The target is the C-terminal domain of a protein from Cyanophyceae annotated as a CdiA-type tRNA nuclease. The binding site combines a strand edge with neighbouring loops and helices, and offers exposed hydrophobic side chains among charged ones.

Target sequence: MVNNGTNQTPKQNSANCGSIDESERAFGATERAIAEFLEREGKNVKALAEKTDGGRNPDAEVDGKPTEFKSLDFGATSATVKNQINNSIRRGGQARDIIIDARTSGLIESEAERGLERAKNITRGKIDRVRIIGDRYDITFTDFQ

Starting 64-residue minibinder: QIERAAAGGSRHRVYTGDDPELRARLRRARRALANPKNPLSPEQRRQIERQMQRAEAQLRANQQ

A model of the two together, with the target as the first chain:
Amino acid sequence: MVNNGTNQTPKQNSANCGSIDESERAFGATERAIAEFLEREGKNVKALAEKTDGGRNPDAEVDGKPTEFKSLDFGATSATVKNQINNSIRRGGQARDIIIDARTSGLIESEAERGLERAKNITRGKIDRVRIIGDRYDITFTDFQ
Amino acid sequence: QIERAAAGGSRHRVYTGDDPELRARLRRARRALANPKNPLSPEQRRQIERQMQRAEAQLRANQQ
Repeated sequence: MVNNGTNQTPKQNSANCGSIDESERAFGATERAIAEFLEREGKNVKALAEKTDGGRNPDAEVDGKPTEFKSLDFGATSATVKNQINNSIRRGGQARDIIIDARTSGLIESEAERGLERAKNITRGKIDRVRIIGDRYDITFTDFQ
Repeated sequence: QIERAAAGGSRHRVYTGDDPELRARLRRARRALANPKNPLSPEQRRQIERQMQRAEAQLRANQQ
């Protein structure tokens, strides 16, 4: 038996292996799927507990940056994307980054792009970045200001 | 401006959630595919159907 693969691991990501920190709360199943994807990219993901005063926290911090996680259901379209972004703004959790997991939804890339475009004029000033991880595509939009 | 990452690391995950939830999601998807009020393009339909087939395979695997 060799070492658990760490001794033979290429330098890529051995020092930058990601992590998932659930000491404050556990991720739900769909949130964990996103967290595991990010961890495999080498990111440090922390689940944030809800505030005790009834205020909203973002779902997570990703490398220390507050981030909202969204997961899409079957049959998602550009309207679904726009609605999810709008709902994140209305929560008051103040995350400026959103990650949308569309990998199991059937959302095609052109519809993801259209949804981002439809949302850009309703998010001005509140959102810096939205990433959509889909089936065989991974896109990021930052032109909200 | 939309930035695109290489999709080679993006793999389909086995569906999460319990079987009743997944069955409910499949029923909603079938209604959406049949809905004439918001018709889907052929490409959209194929992709949704592909994901539904994967979910159905997961349900069969869960039942042995």

Every structure and outcome here is a computed prediction, and no binding has been measured.

At the start, the binder's first strand pairs with target Asp138 and Thr140. Its two helices gather around target Phe74, and the second also reaches target Gly106 and Ile108. Edits are always to the binder, and each round is compared with the template, the best design so far.

## Round 1: Tyr15 and Gln47

With arginine in place of Tyr15 and aspartate in place of Gln47, the predicted change in binding is a large decrease. In the template, loop residue Tyr15 rests on target Thr104, while Gln47, in the second helix, lies against target Gly106 and Ile108. The variant has no reliable pose. Both edits put charge where neutral side chains were packing, which may be costly, but their effects cannot be separated.

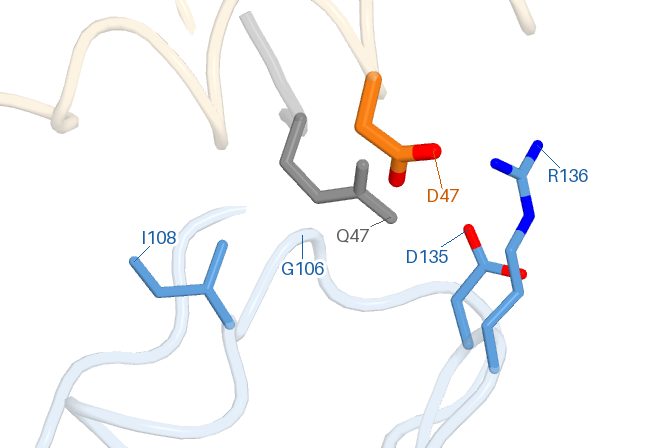
Aspartate in place of Gln47 near target Gly106 and Ile108, with the old side chain gray, the new one orange and target residues blue. These views use one predicted model apiece and draw its polar contacts as dashes; the text follows the consensus of the predictions, so the two can differ.

## Round 2: Tyr15 and Ala32

My read on phenylalanine in place of Tyr15 and glutamine in place of Ala32 is a large gain in predicted affinity. Phe15 keeps the contact with target Thr104 and adds target Phe74, plausibly because a ring without a hydroxyl suits this hydrophobic patch. Gln32, in the first helix, grazes target Phe74 and Gly75, where alanine made no lasting contact.

Elsewhere, binder Arg13 gains a salt bridge to target Asp135 and a hydrogen bond to the backbone of target Arg103, and binder Thr16 settles against target Ala29. Neither edit can claim the credit alone, and both enter the template.

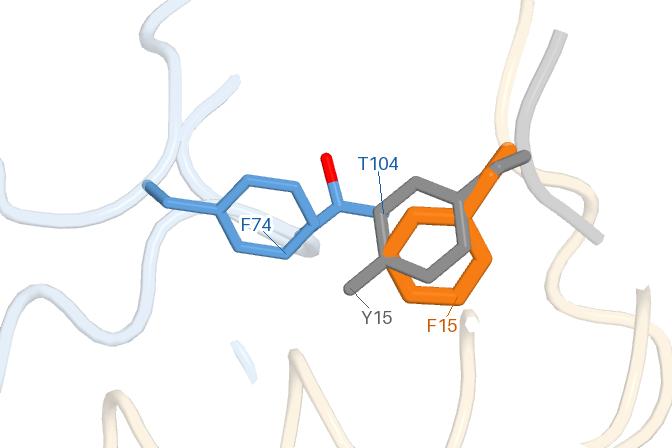
Phenylalanine in place of Tyr15, with target Phe74 and Thr104.

## Round 3: Leu40

As for phenylalanine in place of Leu40, predicted binding suffers badly. This loop leucine only brushes target Thr77, and the variant cannot be placed with confidence. So slight a contact does not explain the loss, though the ring might disturb the loop between the binder's helices.

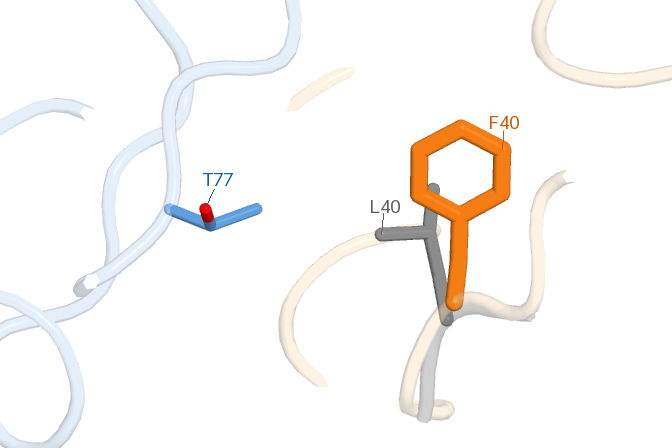
Phenylalanine in place of Leu40, overlaid on the template's pose near target Thr77.

## Round 4: Gln44

Consider histidine in place of Gln44: relative to the template, predicted affinity is raised. The glutamine, in the second helix, packs against target Ile108 and Glu111 and hydrogen-bonds to the latter. Histidine keeps both packing contacts, adds target Thr77, and hydrogen-bonds to the backbone of target Ala76 instead.

A compact ring with polar nitrogens seems well suited to packing here while satisfying a backbone group. The gain comes even though binder Arg13 loses its hydrogen bond to target Arg103. His44 joins the template.

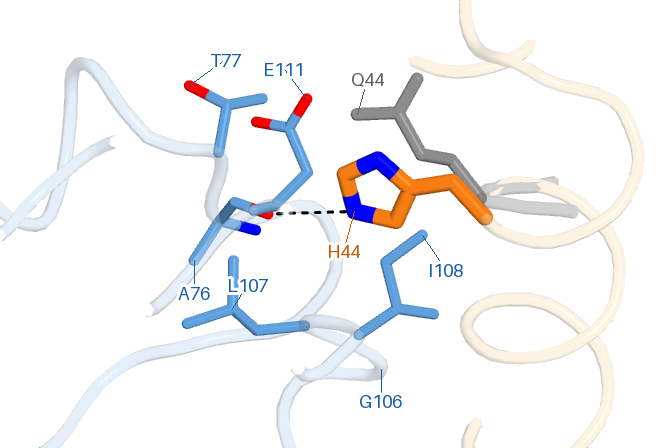
Histidine in place of Gln44, with target Ala76, Thr77, Ile108 and Glu111.

## Round 5: Ala6 and Gly9

If phenylalanine in place of Ala6 and serine in place of Gly9 are tested together, they should come out level with the template. Loop position 6 has no stable target contact with either side chain, and serine gives up the glycine's faint touch on target Phe37. Binder His12 also stops packing against target Arg40, at no evident cost. The template stays.

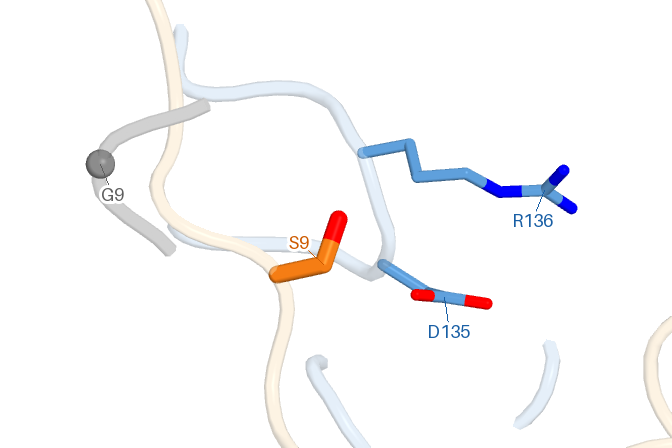
Serine in place of Gly9 near target Asp135 and Arg136, with the template overlaid on the new pose.

## Round 6: Gly8

For proline in place of Gly8, the predicted change in binding is essentially none. Neither residue holds a contact with the target, and the loop apparently tolerates a stiffer backbone. The contact between binder His12 and target Arg40 again disappears.

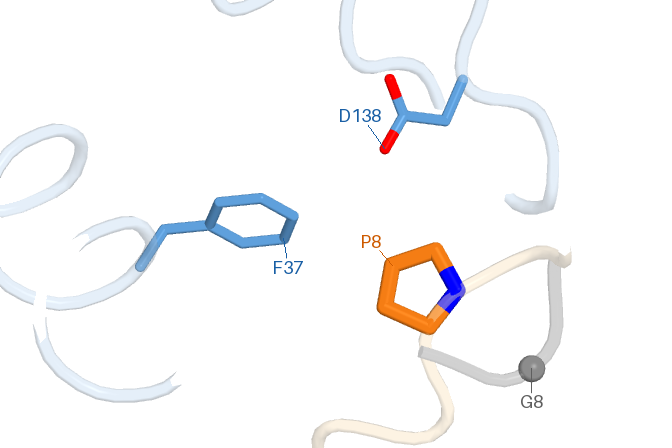
Proline in place of Gly8, with target Phe37 and Asp138.

## Round 7: Gln47

I read tyrosine in place of Gln47 as a large loss in predicted affinity. The glutamine lies against target Gly106 and Ile108, whereas the tyrosine variant finds no dependable pose. Packing against a glycine means approaching the target's backbone closely, so there may be little room for a rigid ring. Size would not account for round 1, where the smaller aspartate came with a charge and a second edit.

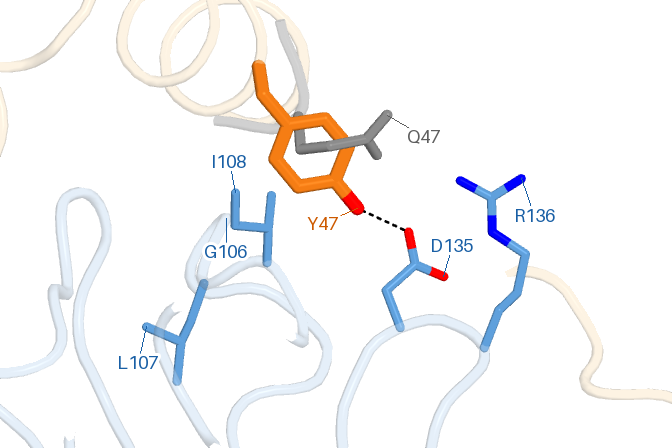
Tyrosine in place of Gln47, with target Gly106, Leu107 and Ile108.

## Round 8: Ile2 and Gly8

On the matter of valine in place of Ile2 and proline in place of Gly8, predicted binding is about unchanged. In the first strand, Ile2 packs against target Glu113, Ile139 and Phe141. The shorter valine keeps none of these steadily, Pro8 remains out of contact, and binder His12 leaves target Arg40. Since the proline alone is neutral, the packing of Ile2 appears to contribute little.

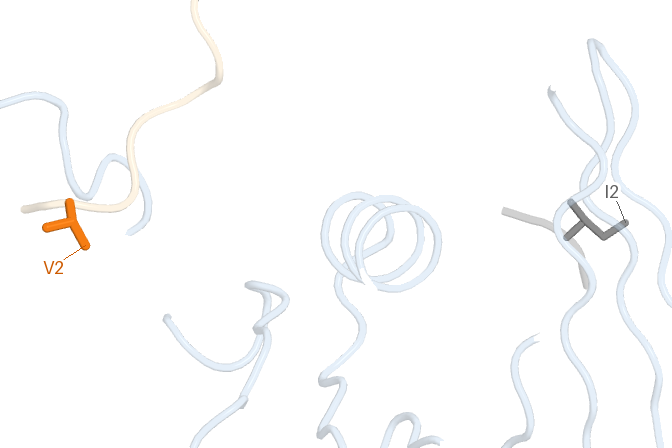
Valine in place of Ile2, with the template overlaid on the new pose and no target residue near enough to draw.

## Round 9: Arg50

Take tyrosine in place of Arg50: predicted affinity is neither raised nor lowered. This arginine in the second helix forms a salt bridge with target Asp135 but also sits near the positive target Arg136. Tyrosine only skims both, so losing an attraction and a repulsion together may cancel out. Binder His12 again loses target Arg40.

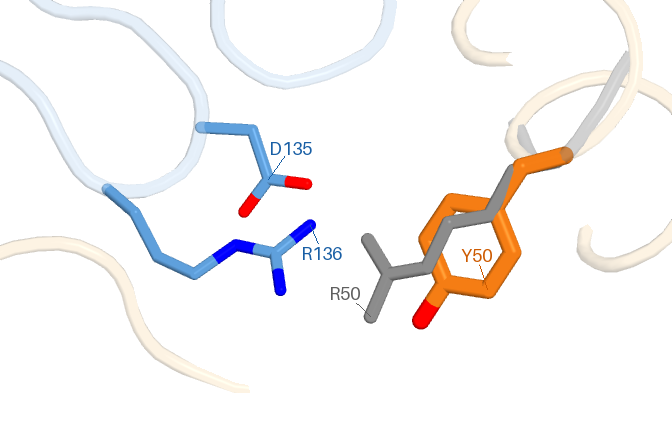
Tyrosine in place of Arg50, with target Asp135 and Arg136.

## Round 10: Ala7

If glycine in place of Ala7 is tested, it should finish about even with the template. The loop alanine makes only glancing contact with target Arg136, so removing its methyl group gives up little. The packing of binder His12 on target Arg40 goes too, and its loss across such different neutral edits suggests that it is marginal.

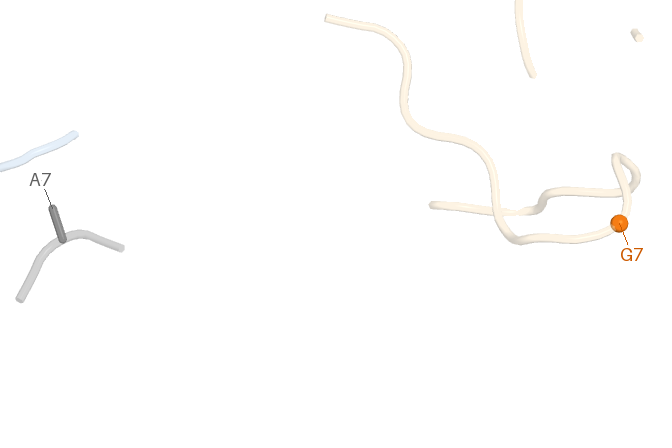
Glycine in place of Ala7, with the template overlaid on the new pose and no target residue within drawing range.

## Round 11: Glu43 and Ala55

With isoleucine in place of Glu43 and tyrosine in place of Ala55, predicted binding shows a steep decrease. Both positions are in the second helix, where Glu43 leans on target Ile108 and Ala55 on target Phe74. The variant yields no trustworthy pose. Tyrosine may crowd Phe74, and a beta-branched isoleucine is less favorable in a helix, but either edit or both could be responsible.

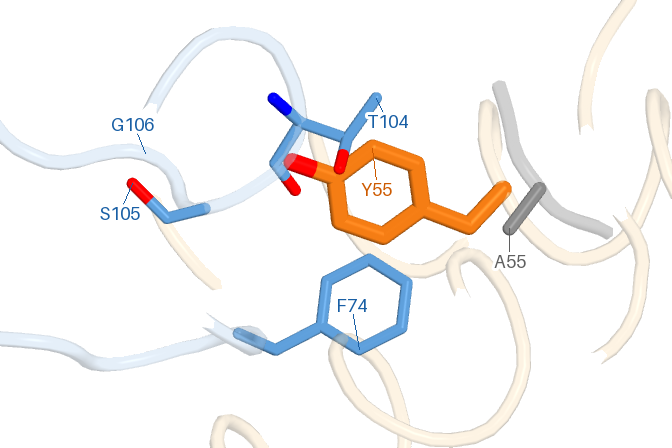
Tyrosine in place of Ala55, overlaid on the template's pose near target Phe74 and Thr104.

## Round 12: Glu43

My read on tryptophan in place of Glu43 is that predicted affinity drops sharply. The glutamate packs against target Ile108, and with tryptophan the binder's position becomes uncertain. A hydrophobic neighbour evidently does not guarantee that a hydrophobic replacement will help. This result and round 11 are both consistent with a preference for a flexible, polar side chain here.

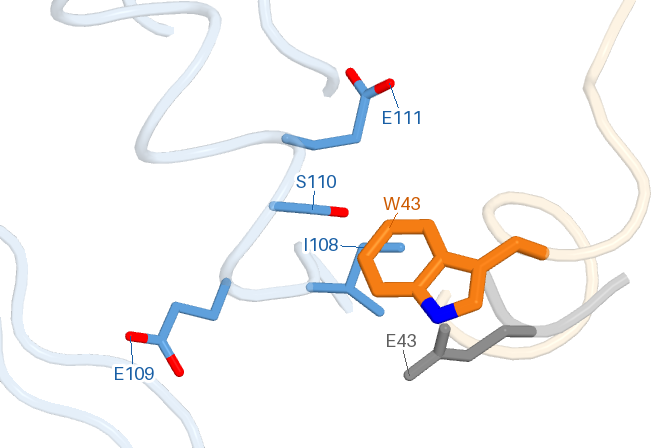
Tryptophan in place of Glu43, overlaid on the template's pose near target Ile108, Glu109 and Glu111.

## Round 13: Gln51

When it comes to glutamate in place of Gln51, predicted binding suffers greatly. From the second helix, the glutamine packs against target Phe74 and Thr104 and hydrogen-bonds to target Asp135. Glutamate keeps only Phe74, and binder Arg50 loses its salt bridge to Asp135.

The two side chains are nearly the same shape, so chemistry is the likely cause. An amide can donate a hydrogen bond to aspartate, whereas a charged carboxylate cannot and repels it.

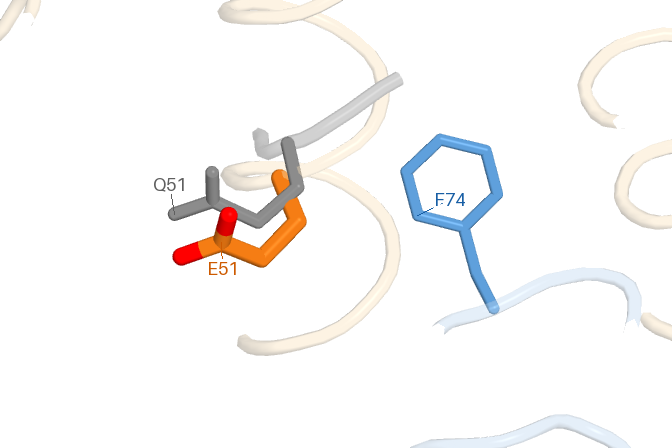
Glutamate in place of Gln51 beside target Phe74, with the template overlaid on the new pose.

## Round 14: Ala5

Consider isoleucine in place of Ala5: predicted affinity stays about where it is. Just past the first strand, the alanine packs against target Asp138 and shares a backbone hydrogen bond with it. Isoleucine only brushes that residue, and binder His12 loses target Arg40. The contacts do not explain why this costs so little.

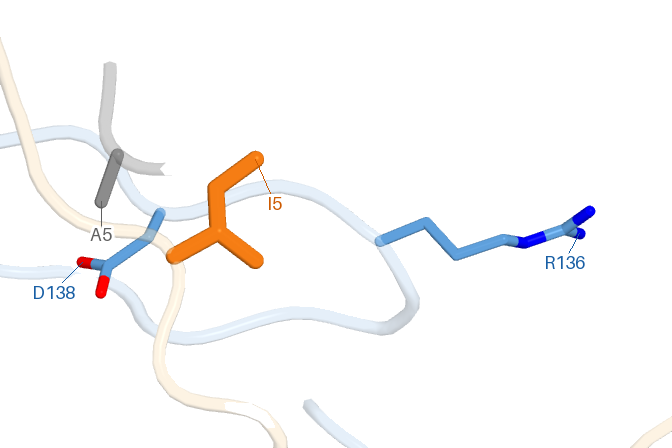
Isoleucine in place of Ala5 near target Arg136 and Asp138, with the template overlaid on the new pose.

## Round 15: Arg4 and His44

If phenylalanine in place of Arg4 and tryptophan in place of His44 are tested together, they should fall far behind the template. Arg4, in the first strand, forms salt bridges with target Glu109 and Glu113, which phenylalanine cannot make. Tryptophan may also be too large for the space His44 occupies beside target Ala76 and Ile108. No convincing pose emerges, and the loss cannot be assigned to one edit.

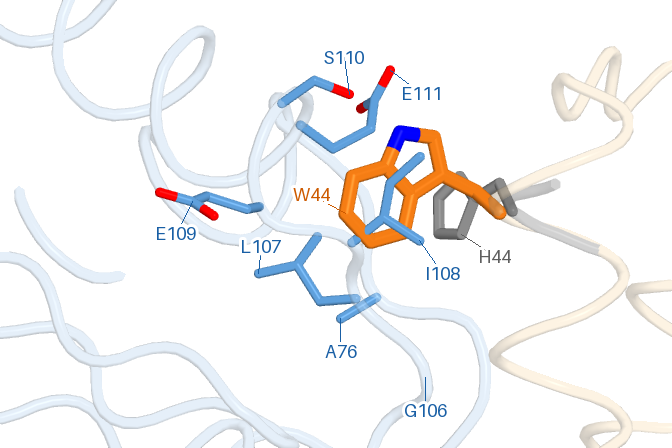
Tryptophan in place of His44, overlaid on the template's pose near target Ala76, Ile108 and Glu111.

## Round 16: His44

For isoleucine in place of His44, the computed change in binding is a large decrease. The histidine's contacts with target Ala76, Thr77, Ile108 and Glu111 vanish. The binder adopts a different pose, with Ile44 against target Arg103, Thr104 and Asp135. Glutamine and histidine each form a side-chain hydrogen bond here and isoleucine cannot, which suggests that a polar group helps hold the binder in position.

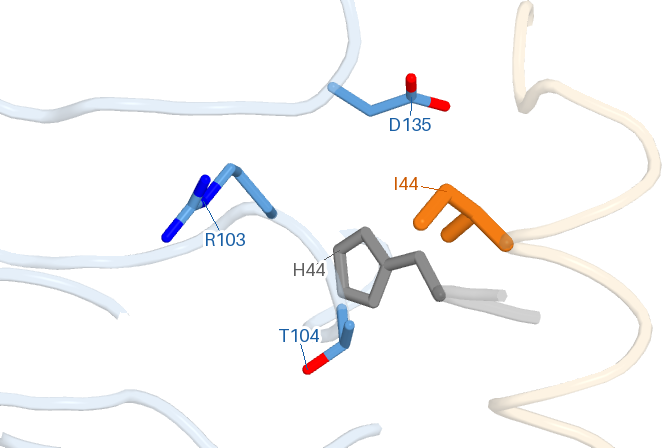
Isoleucine in place of His44 near target Arg103, Thr104 and Asp135, with the template overlaid on the new pose.

## Round 17: Ser10 and His44

I read tryptophan in place of Ser10 with isoleucine in place of His44 as a heavy loss in predicted affinity. The loop serine just reaches target Phe37, while tryptophan finds no lasting partner. The pose again differs from the template's, with Ile44 leaving the histidine's site for target Asp135. The isoleucine alone is enough for a large predicted loss, and the tryptophan does not rescue it.

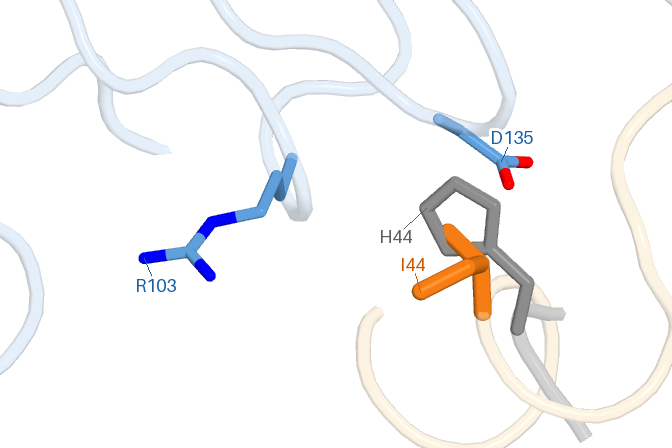
Isoleucine in place of His44 near target Arg103 and Asp135, with the template overlaid on the new pose.

## What the target wants

The best design is the template from round 4, carrying Phe15, Gln32 and His44. Its modelled interface is confident, and it is predicted to bind far better than the starting design.

Final sequence: QIERAAAGGSRHRVFTGDDPELRARLRRARRQLANPKNPLSPEHRRQIERQMQRAEAQLRANQQ

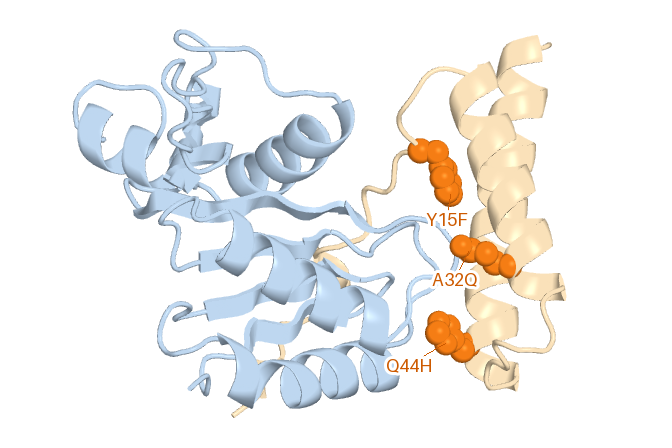
The whole final complex, with the target pale blue, the binder pale orange and side chains that differ from the start as orange spheres.

The predictions favor a largely hydrophobic cradle for target Phe74, built from binder Phe15, Leu22, Leu26, Ala29, Met52 and Ala55. They also favor hydrogen-bonding side chains at two positions in the second helix: histidine at 44, reaching the backbone of target Ala76, and neutral glutamine at 51, facing target Asp135. Beside target Ile108, they favor keeping the binder's flexible, polar Glu43 and Gln47.

Around this core, the binder's first strand pairs with the target's strand edge, and its arginines meet target acids. Arg4 reaches Glu109 and Glu113, Arg25 and Arg28 reach Asp73, and Arg13 and Arg54 reach Asp135, although none of these is edited in isolation.

The predictions argue against large aromatic rings at binder positions 40, 43 and 47, isoleucine at 44 and negative charge at 51. The edits tried at positions 2, 5 to 9 and 50 are tolerated but bring no predicted gain.